Mutating a nanobody against a surface-adhesin protein E-like domain

The target is a surface-adhesin protein E-like domain-containing protein from a Burkholderiaceae bacterium.

Target sequence: MDLREVNVFVLSNYVFQTSSGEKSVLVRQRLDCNRGRYKILAFKSFSKTNAKGNMIISNGVSKGWLYIAPRTPDSILQKIVCSG

Starting nanobody, numbered sequentially along the chain: QVQLQESGGGLVQPGGSLRLSCAASGSISGIYYMGWYRQAPGKQRELVAAIEIGGSTNYADSVKGRFTISRDNAKNTVYLQMNSLKPEDTAVYYCTAADFWRAREYWGQGTQVTVSS

Folding the sequences together gives this model.
């Protein structure tokens, strides 16, 4: 059976700096296209936008599959990444 | 959006203990860390403890060894166990959450902790 799982990076730029000093965060996810679920594998946050400046938080994440709900940002990502 | 509901604050004698809870609800799929800040009257807000989605924790030096942050992923709830409380711990404690989908930091309404004889 060919299980379709893909790694995706999501870069988010905060409009307002967080209390920890973050202006951006880069999140690596793994999407399970066949089961409609995802998990966060890692994230890194930064003091400037676009993953620039000082790294503030860096963490690996090992579990926590979440199912993709319709009409969420997760479902939009699934359509882009899992189609084709 | 994200709603954060704090509970567990109150009045306690020095040396006592309290457990704060913060439940996250709403569109929570983008939350990658949660934590607690506190602010006493006339002082700057300061980090107390944070826990990242993978379980890594961070503590202010003033609370290390006395406070423990933990997370119940099934309930989307973080807890702050506060032991050996001191008058200096008196403050309003705020739960926060960082969300990468909405690129926002969310805050609870705060819960008062008072350590007094």
């Amino acid at each position: 059976m060919d299980l379709r799982e893909v790694n995706v990076f999501v870069l988010s730029n905060y409009v307002f700096q967080t209390s920890s000093g973050e202006k951006s965060v880069l999140v690596r996810q793994r999407l399970d296209c066949n089961r409609g679920r995802y998990k966060i594998l890692a994230f890194k946050s930064f003091s400037k936008t676009n993953a620039k400046g000082n790294m503030i938080i860096s963490n690996g994440v090992s579990k926590g599959w979440l199912y993709i709900a319709p009409r969420t940002p997760d479902s939009i990502l699934q359509k882009i990444v899992c189609s084709g | 959006q994200v709603q954060l509901q704090e509970s567990g604050g109150g009045l306690v004698q020095p040396g006592g203990s309290l457990r704060l809870s913060c439940a996250a609800s709403g569109s929570i799929s983008g939350i990658y860390y949660m934590g607690w800040y506190r602010q006493a009257p006339g002082k700057q807000r300061e980090l107390v403890a944070a826990i990242e989605i993978g379980g890594s924790t961070n503590y202010a030096d003033s609370v290390k060894g006395r406070f423990t942050i933990s997370r119940d992923n099934a309930k989307n709830t973080v807890y702050l166990q506060m032991n050996s409380l001191k008058p200096e711990d008196t403050a309003v404690y705020y739960c926060t959450a960082a969300d990468f989908w909405r690129a926002r930091e969310y805050w609870g309404q705060g819960t008062q902790v008072t350590v007094s004889s």

Every structure and binding outcome here comes from computation, not measurement.

Trial 1. In our computational screen, Glu105 to Pro is predicted to weaken binding greatly relative to the parent, the best design so far. This CDR3 glutamate lies against target Thr18 and Ser19, hydrogen-bonding to the serine's side chain and backbone. Proline cannot make those bonds and constrains the loop, which may explain why no reliable complex emerges.

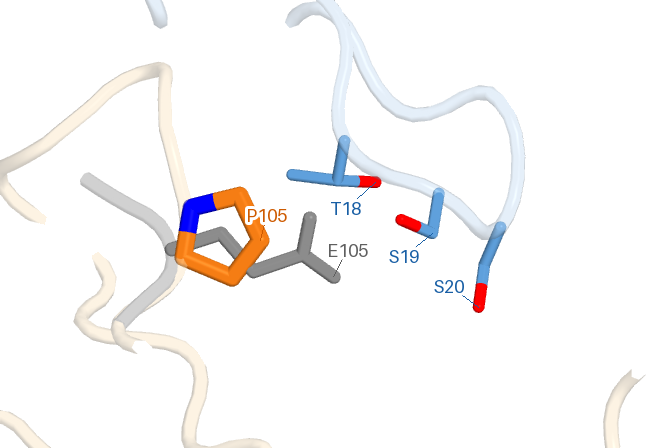
Glu105 to Pro overlaid on the parent's pose near target Thr18, Ser19 and Ser20, with the old side chain gray, the new one orange and target residues blue. Here and below, any dashes link polar atoms that lie close in one sampled model; the description keeps to bonds found in a majority of the models.

Trial 2. With Phe100 to Leu and Trp101 to Leu in CDR3, the nanobody's predicted hold loosens sharply. Phe100 rests on target Val10, Val27 and Ile40, with a backbone hydrogen bond to Ser12. Trp101 covers target Val10, Pro73 and Leu77 and hydrogen-bonds to Asp74. The variant's placement is uncertain. Leucines probably underfill this greasy surface, though neither mutation is tested alone.

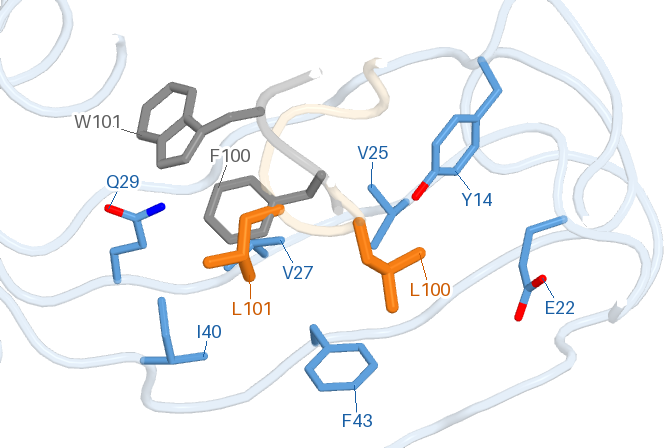
Phe100 to Leu and Trp101 to Leu, with target Val25, Val27, Ile40 and Phe43.

Trial 3. Here we model Arg104 to Ile, and it appears to impair binding severely. The CDR3 arginine only grazes target Tyr14, so its contacts do not explain why the variant finds no convincing position.

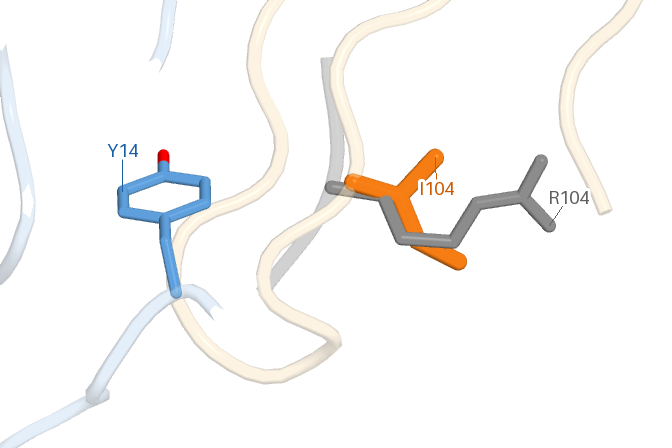
Arg104 to Ile overlaid on the parent's pose beside target Tyr14.

Trial 4. The predicted effect of Tyr32 to Phe is a reduction in binding. The CDR1 ring keeps its contacts with target Tyr14, Val25 and Phe43 and adds Ile57, but the hydrogen bonds to Tyr14 and Glu22 disappear. The hydroxyl seems to be worth more than the added packing.

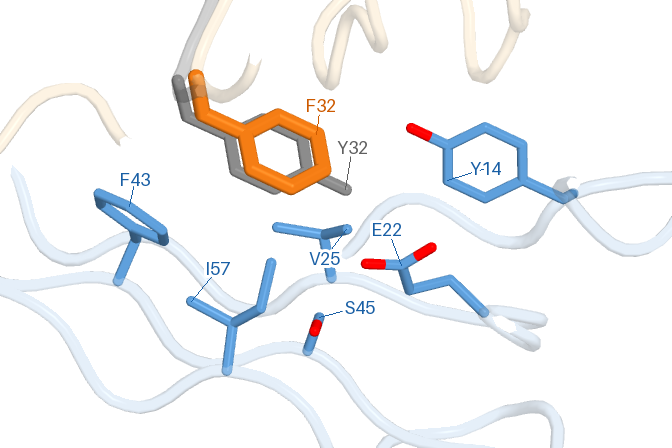
Tyr32 to Phe among target Tyr14, Glu22, Val25, Phe43 and Ile57.

Trial 5. Predicted binding after Tyr33 to Gly is worse than the parent's. This CDR1 tyrosine hydrogen-bonds to target Ser20 and Glu22 and leans on Ile57, whereas glycine makes no lasting contact. A new backbone bond from nanobody Asp99 to target Tyr14 apparently cannot compensate.

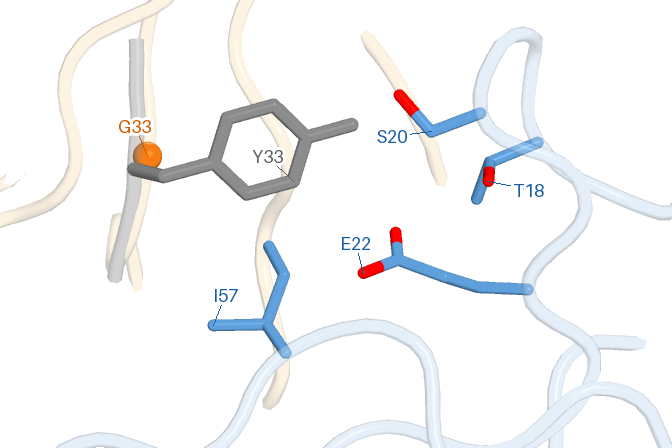
Tyr33 to Gly near target Ser20, Glu22 and Ile57.

Trial 6. Ala98 to Arg is predicted to strengthen binding. The CDR3 alanine hardly reaches target Tyr14, but arginine extends along Thr18, hydrogen-bonds to Ser20 and forms a salt bridge with Glu22. A long, positive side chain plausibly suits this polar, acidic loop, even though nanobody Tyr33 loses its own bond to Ser20. This variant becomes the parent.

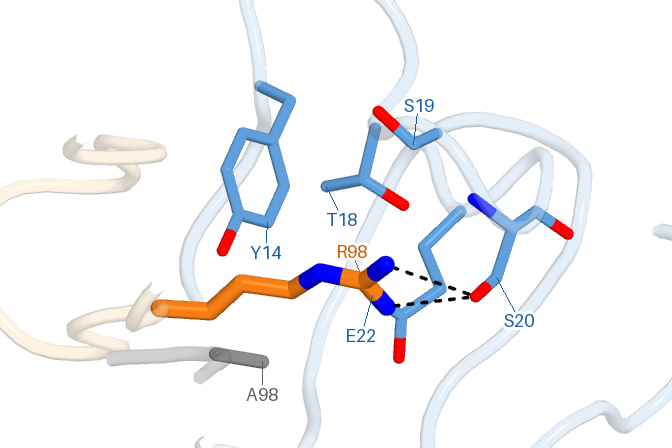
Ala98 to Arg beside target Thr18, Ser20 and Glu22.

Trial 7. Once Glu105 to Asn is introduced, the hold is expected to loosen greatly, and the model cannot settle on a complex. Asparagine is polar but shorter and uncharged, so the bonds to target Ser19 may need glutamate's reach or its carboxylate.

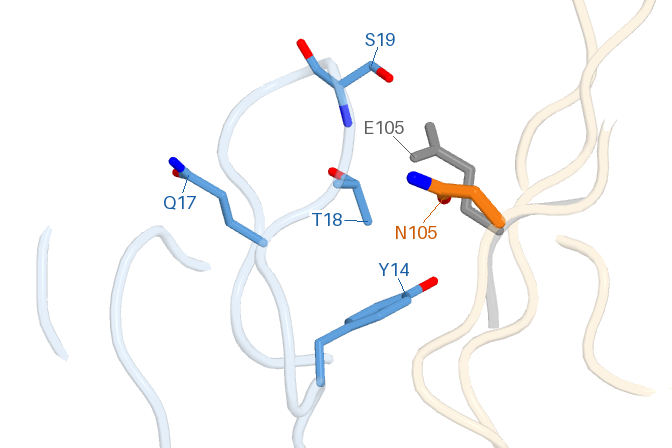
Glu105 to Asn overlaid on the parent's pose near target Thr18 and Ser19.

Trial 8. Phe100 to Ile and Ala103 to Arg are modeled together, and they appear to impair binding badly. The parent's Phe100 now also touches target Val25 and Phe43, while Ala103 sits against Tyr14. The variant has no dependable pose. Isoleucine may cover too little, or arginine may crowd the tyrosine; the trial cannot separate these possibilities.

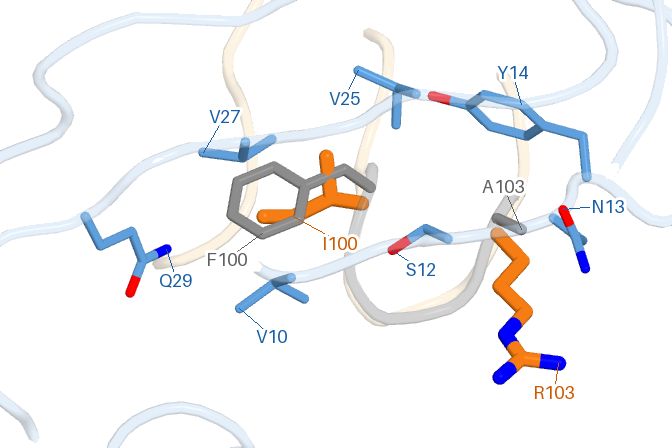
Phe100 to Ile and Ala103 to Arg, with target Val10, Tyr14, Val25 and Val27.

Trial 9. The effect of Glu52 to Arg with Glu105 to Leu is a large drop in predicted binding, again without a trustworthy complex. The first reverses a CDR2 charge beside target Ile57, and the second removes the group that bonds to target Ser19. The second could suffice, given the other substitutions at 105, but neither is isolated.

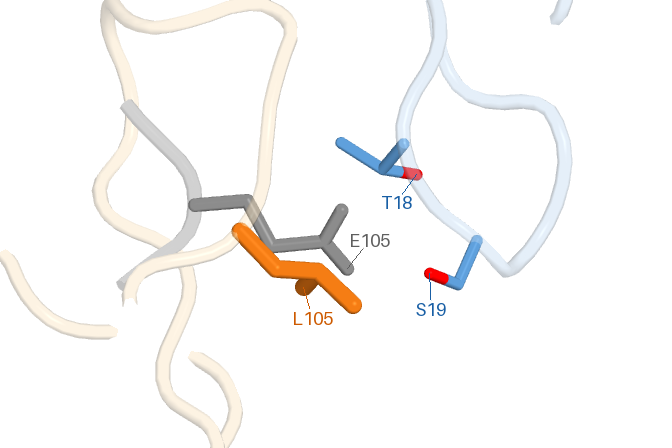
Glu105 to Leu overlaid on the parent's pose beside target Thr18 and Ser19.

Trial 10. After Gly54 to Pro and Arg98 to Lys, computed binding is worse than the parent's. Proline brings CDR2 more firmly against target Val61. Lysine keeps the links to target Ser20 and Glu22 but leaves Thr18, and nanobody Tyr32 loses contact with Glu22 and Ile57.

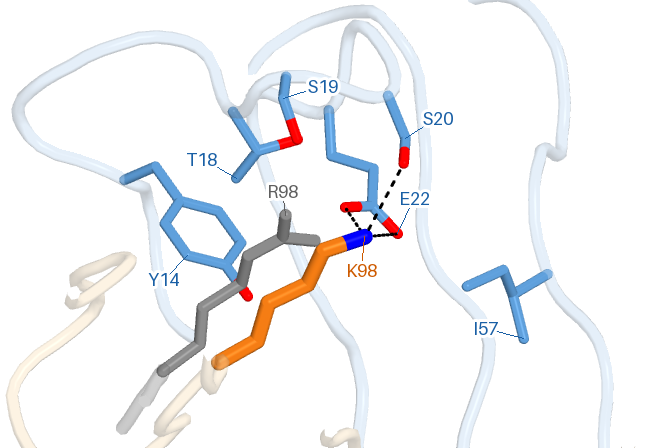
Arg98 to Lys near target Thr18, Ser20, Glu22 and Ile57.

Trial 11. Arg98 to Lys alone is predicted to weaken binding. The same contacts are lost, so the proline is not needed to account for trial 10. Since the salt bridge survives, charge seems insufficient: arginine's broad guanidinium may both reach target Thr18 and help keep nanobody Tyr32 against Glu22.

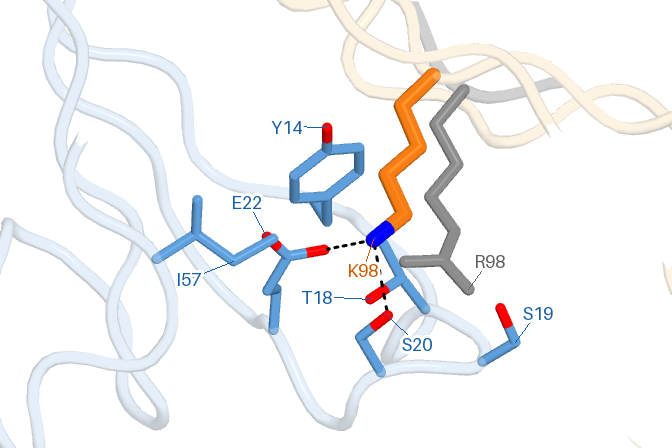
Arg98 to Lys as a single mutation, with target Thr18, Ser20 and Glu22.

Trial 12. With Gly30 to Arg and Gly54 to Asn, the modeled hold loosens. Arg30 gives CDR1 new hydrogen bonds to target Gln29 and Tyr38 and a salt bridge to Asp74, while Asn54 only skims target residues 59 to 61. Nanobody Tyr32 and Phe100 slip off Ile57 and Phe43, respectively. Those losses, or the cost of replacing flexible glycines, may outweigh the new bonds.

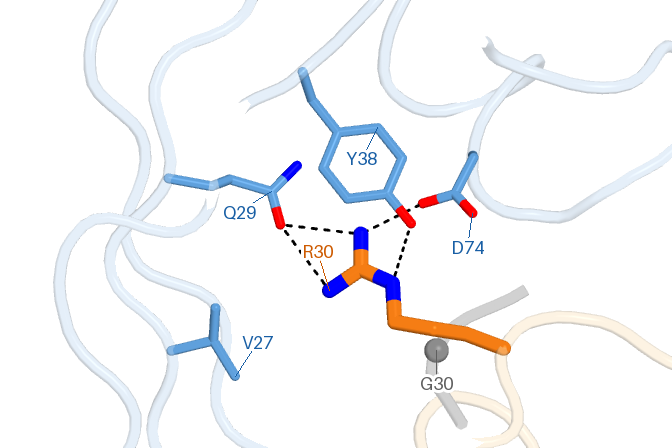
Gly30 to Arg with target Val27, Gln29, Tyr38 and Asp74.

Trial 13. Modeling Tyr33 to Arg with Gly54 to Tyr suggests impaired binding. Tyr54 lies on target Ile40, Val61 and Lys63 and bonds to the Ile40 backbone. Arg33 meets target Ile57, which Tyr33 now only brushes, but nanobody Tyr32 and Glu52 both lose that residue. The added contacts may come at their neighbors' expense.

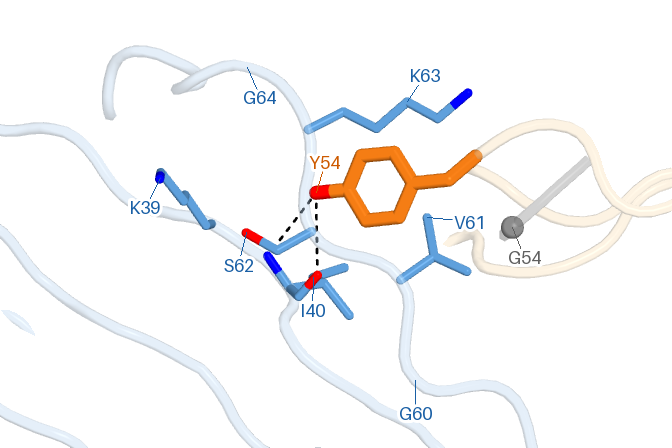
Gly54 to Tyr near target Ile40, Val61 and Lys63.

Trial 14. The computed effect of Tyr33 to Arg alone is also a reduction. Arginine again rests on target Ile57, while nanobody Tyr32 loses Ile57 and its hydrogen bond to Glu22. With glycine also scoring poorly, the ring at 33 seems useful, perhaps partly in positioning its neighbors.

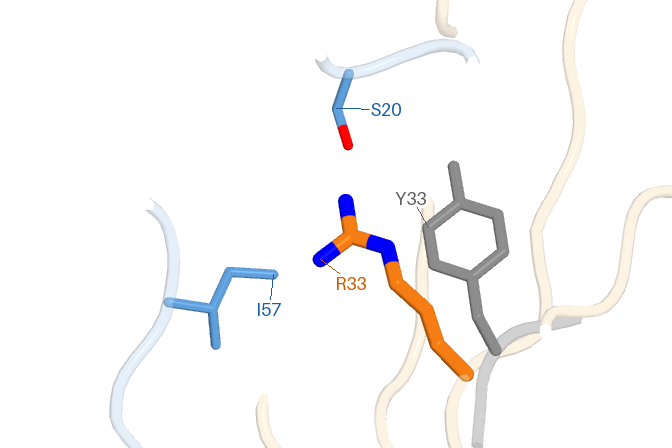
Tyr33 to Arg beside target Ser20 and Ile57.

Trial 15. Predicted binding after Ile53 to Met is better than the parent's. Both CDR2 side chains contact target Ile40 and Phe43, but flexible, unbranched methionine may fit them more comfortably. Nanobody Ser56 also gains a hydrogen bond to target Asn59, and Arg98 closes on Glu22. This is the new parent.

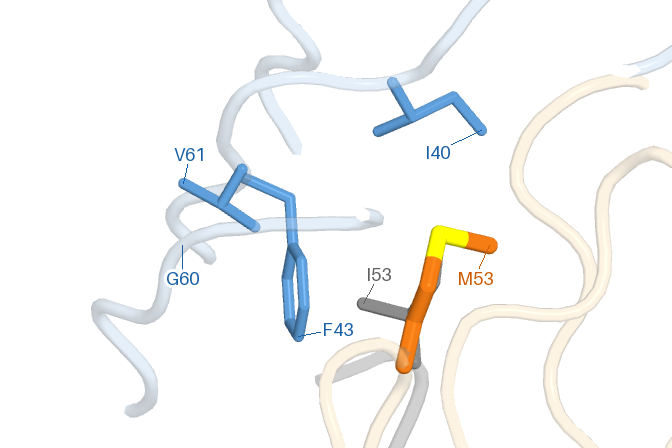
Ile53 to Met with target Ile40, Phe43, Gly60 and Val61.

Trial 16. Together, Ile28 to Thr and Ser29 to Asn in CDR1 are predicted to strengthen binding. Position 28 makes no persistent target contact either way. Asn29 keeps serine's hydrogen bond to target Asp74, adds one to the Tyr67 backbone and touches Leu66. Nanobody Trp101 also gains target Gln29 and a bond to Tyr38. The longer amide is a plausible cause, but neither mutation is isolated, and both are carried forward.

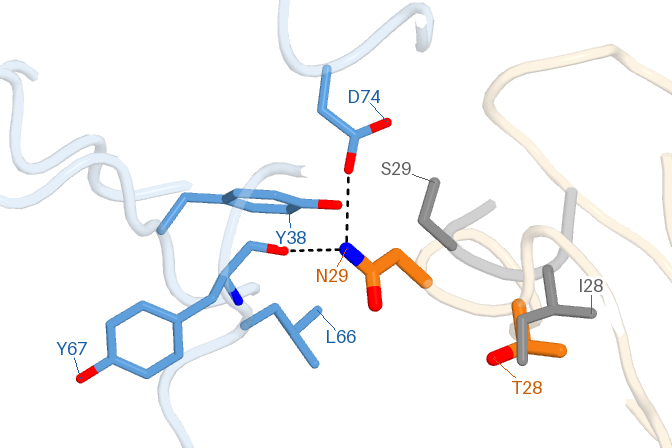
Ile28 to Thr and Ser29 to Asn, with target Tyr38, Leu66, Tyr67 and Asp74.

Trial 17. With Asn29 to Leu and Arg98 to Asn, the predicted hold loosens markedly. Leucine gives up the hydrogen bonds to target Tyr67 and Asp74. Asn98 bonds to target Glu22 but loses the salt bridge, Thr18 and Ser20, while nanobody Met53 leaves target Phe43 and Val61. Either mutation could contribute.

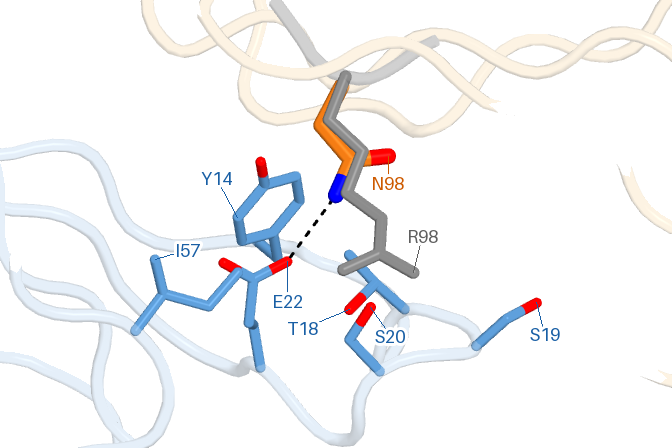
Arg98 to Asn near target Thr18, Ser20 and Glu22.

The best design is that of trial 16, carrying Ile28 to Thr, Ser29 to Asn, Ile53 to Met and Ala98 to Arg. Its interface is confidently modeled, and its predicted binding is far better than the starting nanobody's.

Final sequence: QVQLQESGGGLVQPGGSLRLSCAASGSTNGIYYMGWYRQAPGKQRELVAAIEMGGSTNYADSVKGRFTISRDNAKNTVYLQMNSLKPEDTAVYYCTARDFWRAREYWGQGTQVTVSS

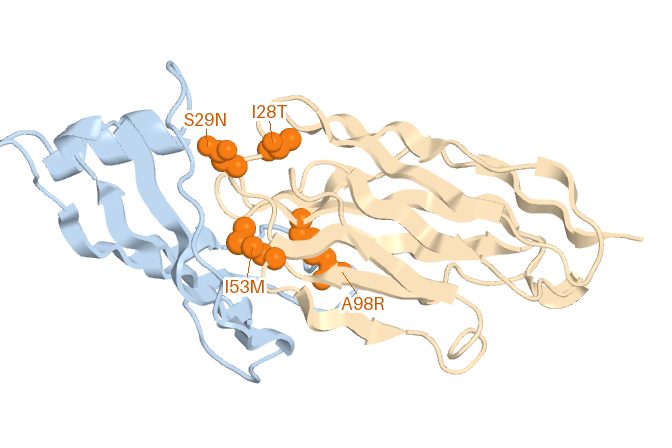
The final complex, with the target pale blue, the nanobody pale orange and the side chains that differ from the start as orange spheres.

For this target, the predictions favor large aromatics, Phe100 and Trp101, on the hydrophobic surface around target Val10, Val27 and Leu77, with Met53 against target Ile40 and Phe43. The polar loop from target Thr18 to Glu22 wants specific partners: arginine at 98, glutamate at 105 and the hydroxyl of Tyr32. Near target Tyr67 and Asp74, they favor a hydrogen-bonding Asn29, tested alongside Thr28.

They argue against shrinking the CDR3 aromatics or replacing the nanobody's Gly54, although both were tried only in combinations. They also favor keeping Tyr33 and Arg104 despite their modest direct contacts, and avoiding additions that displace Tyr32.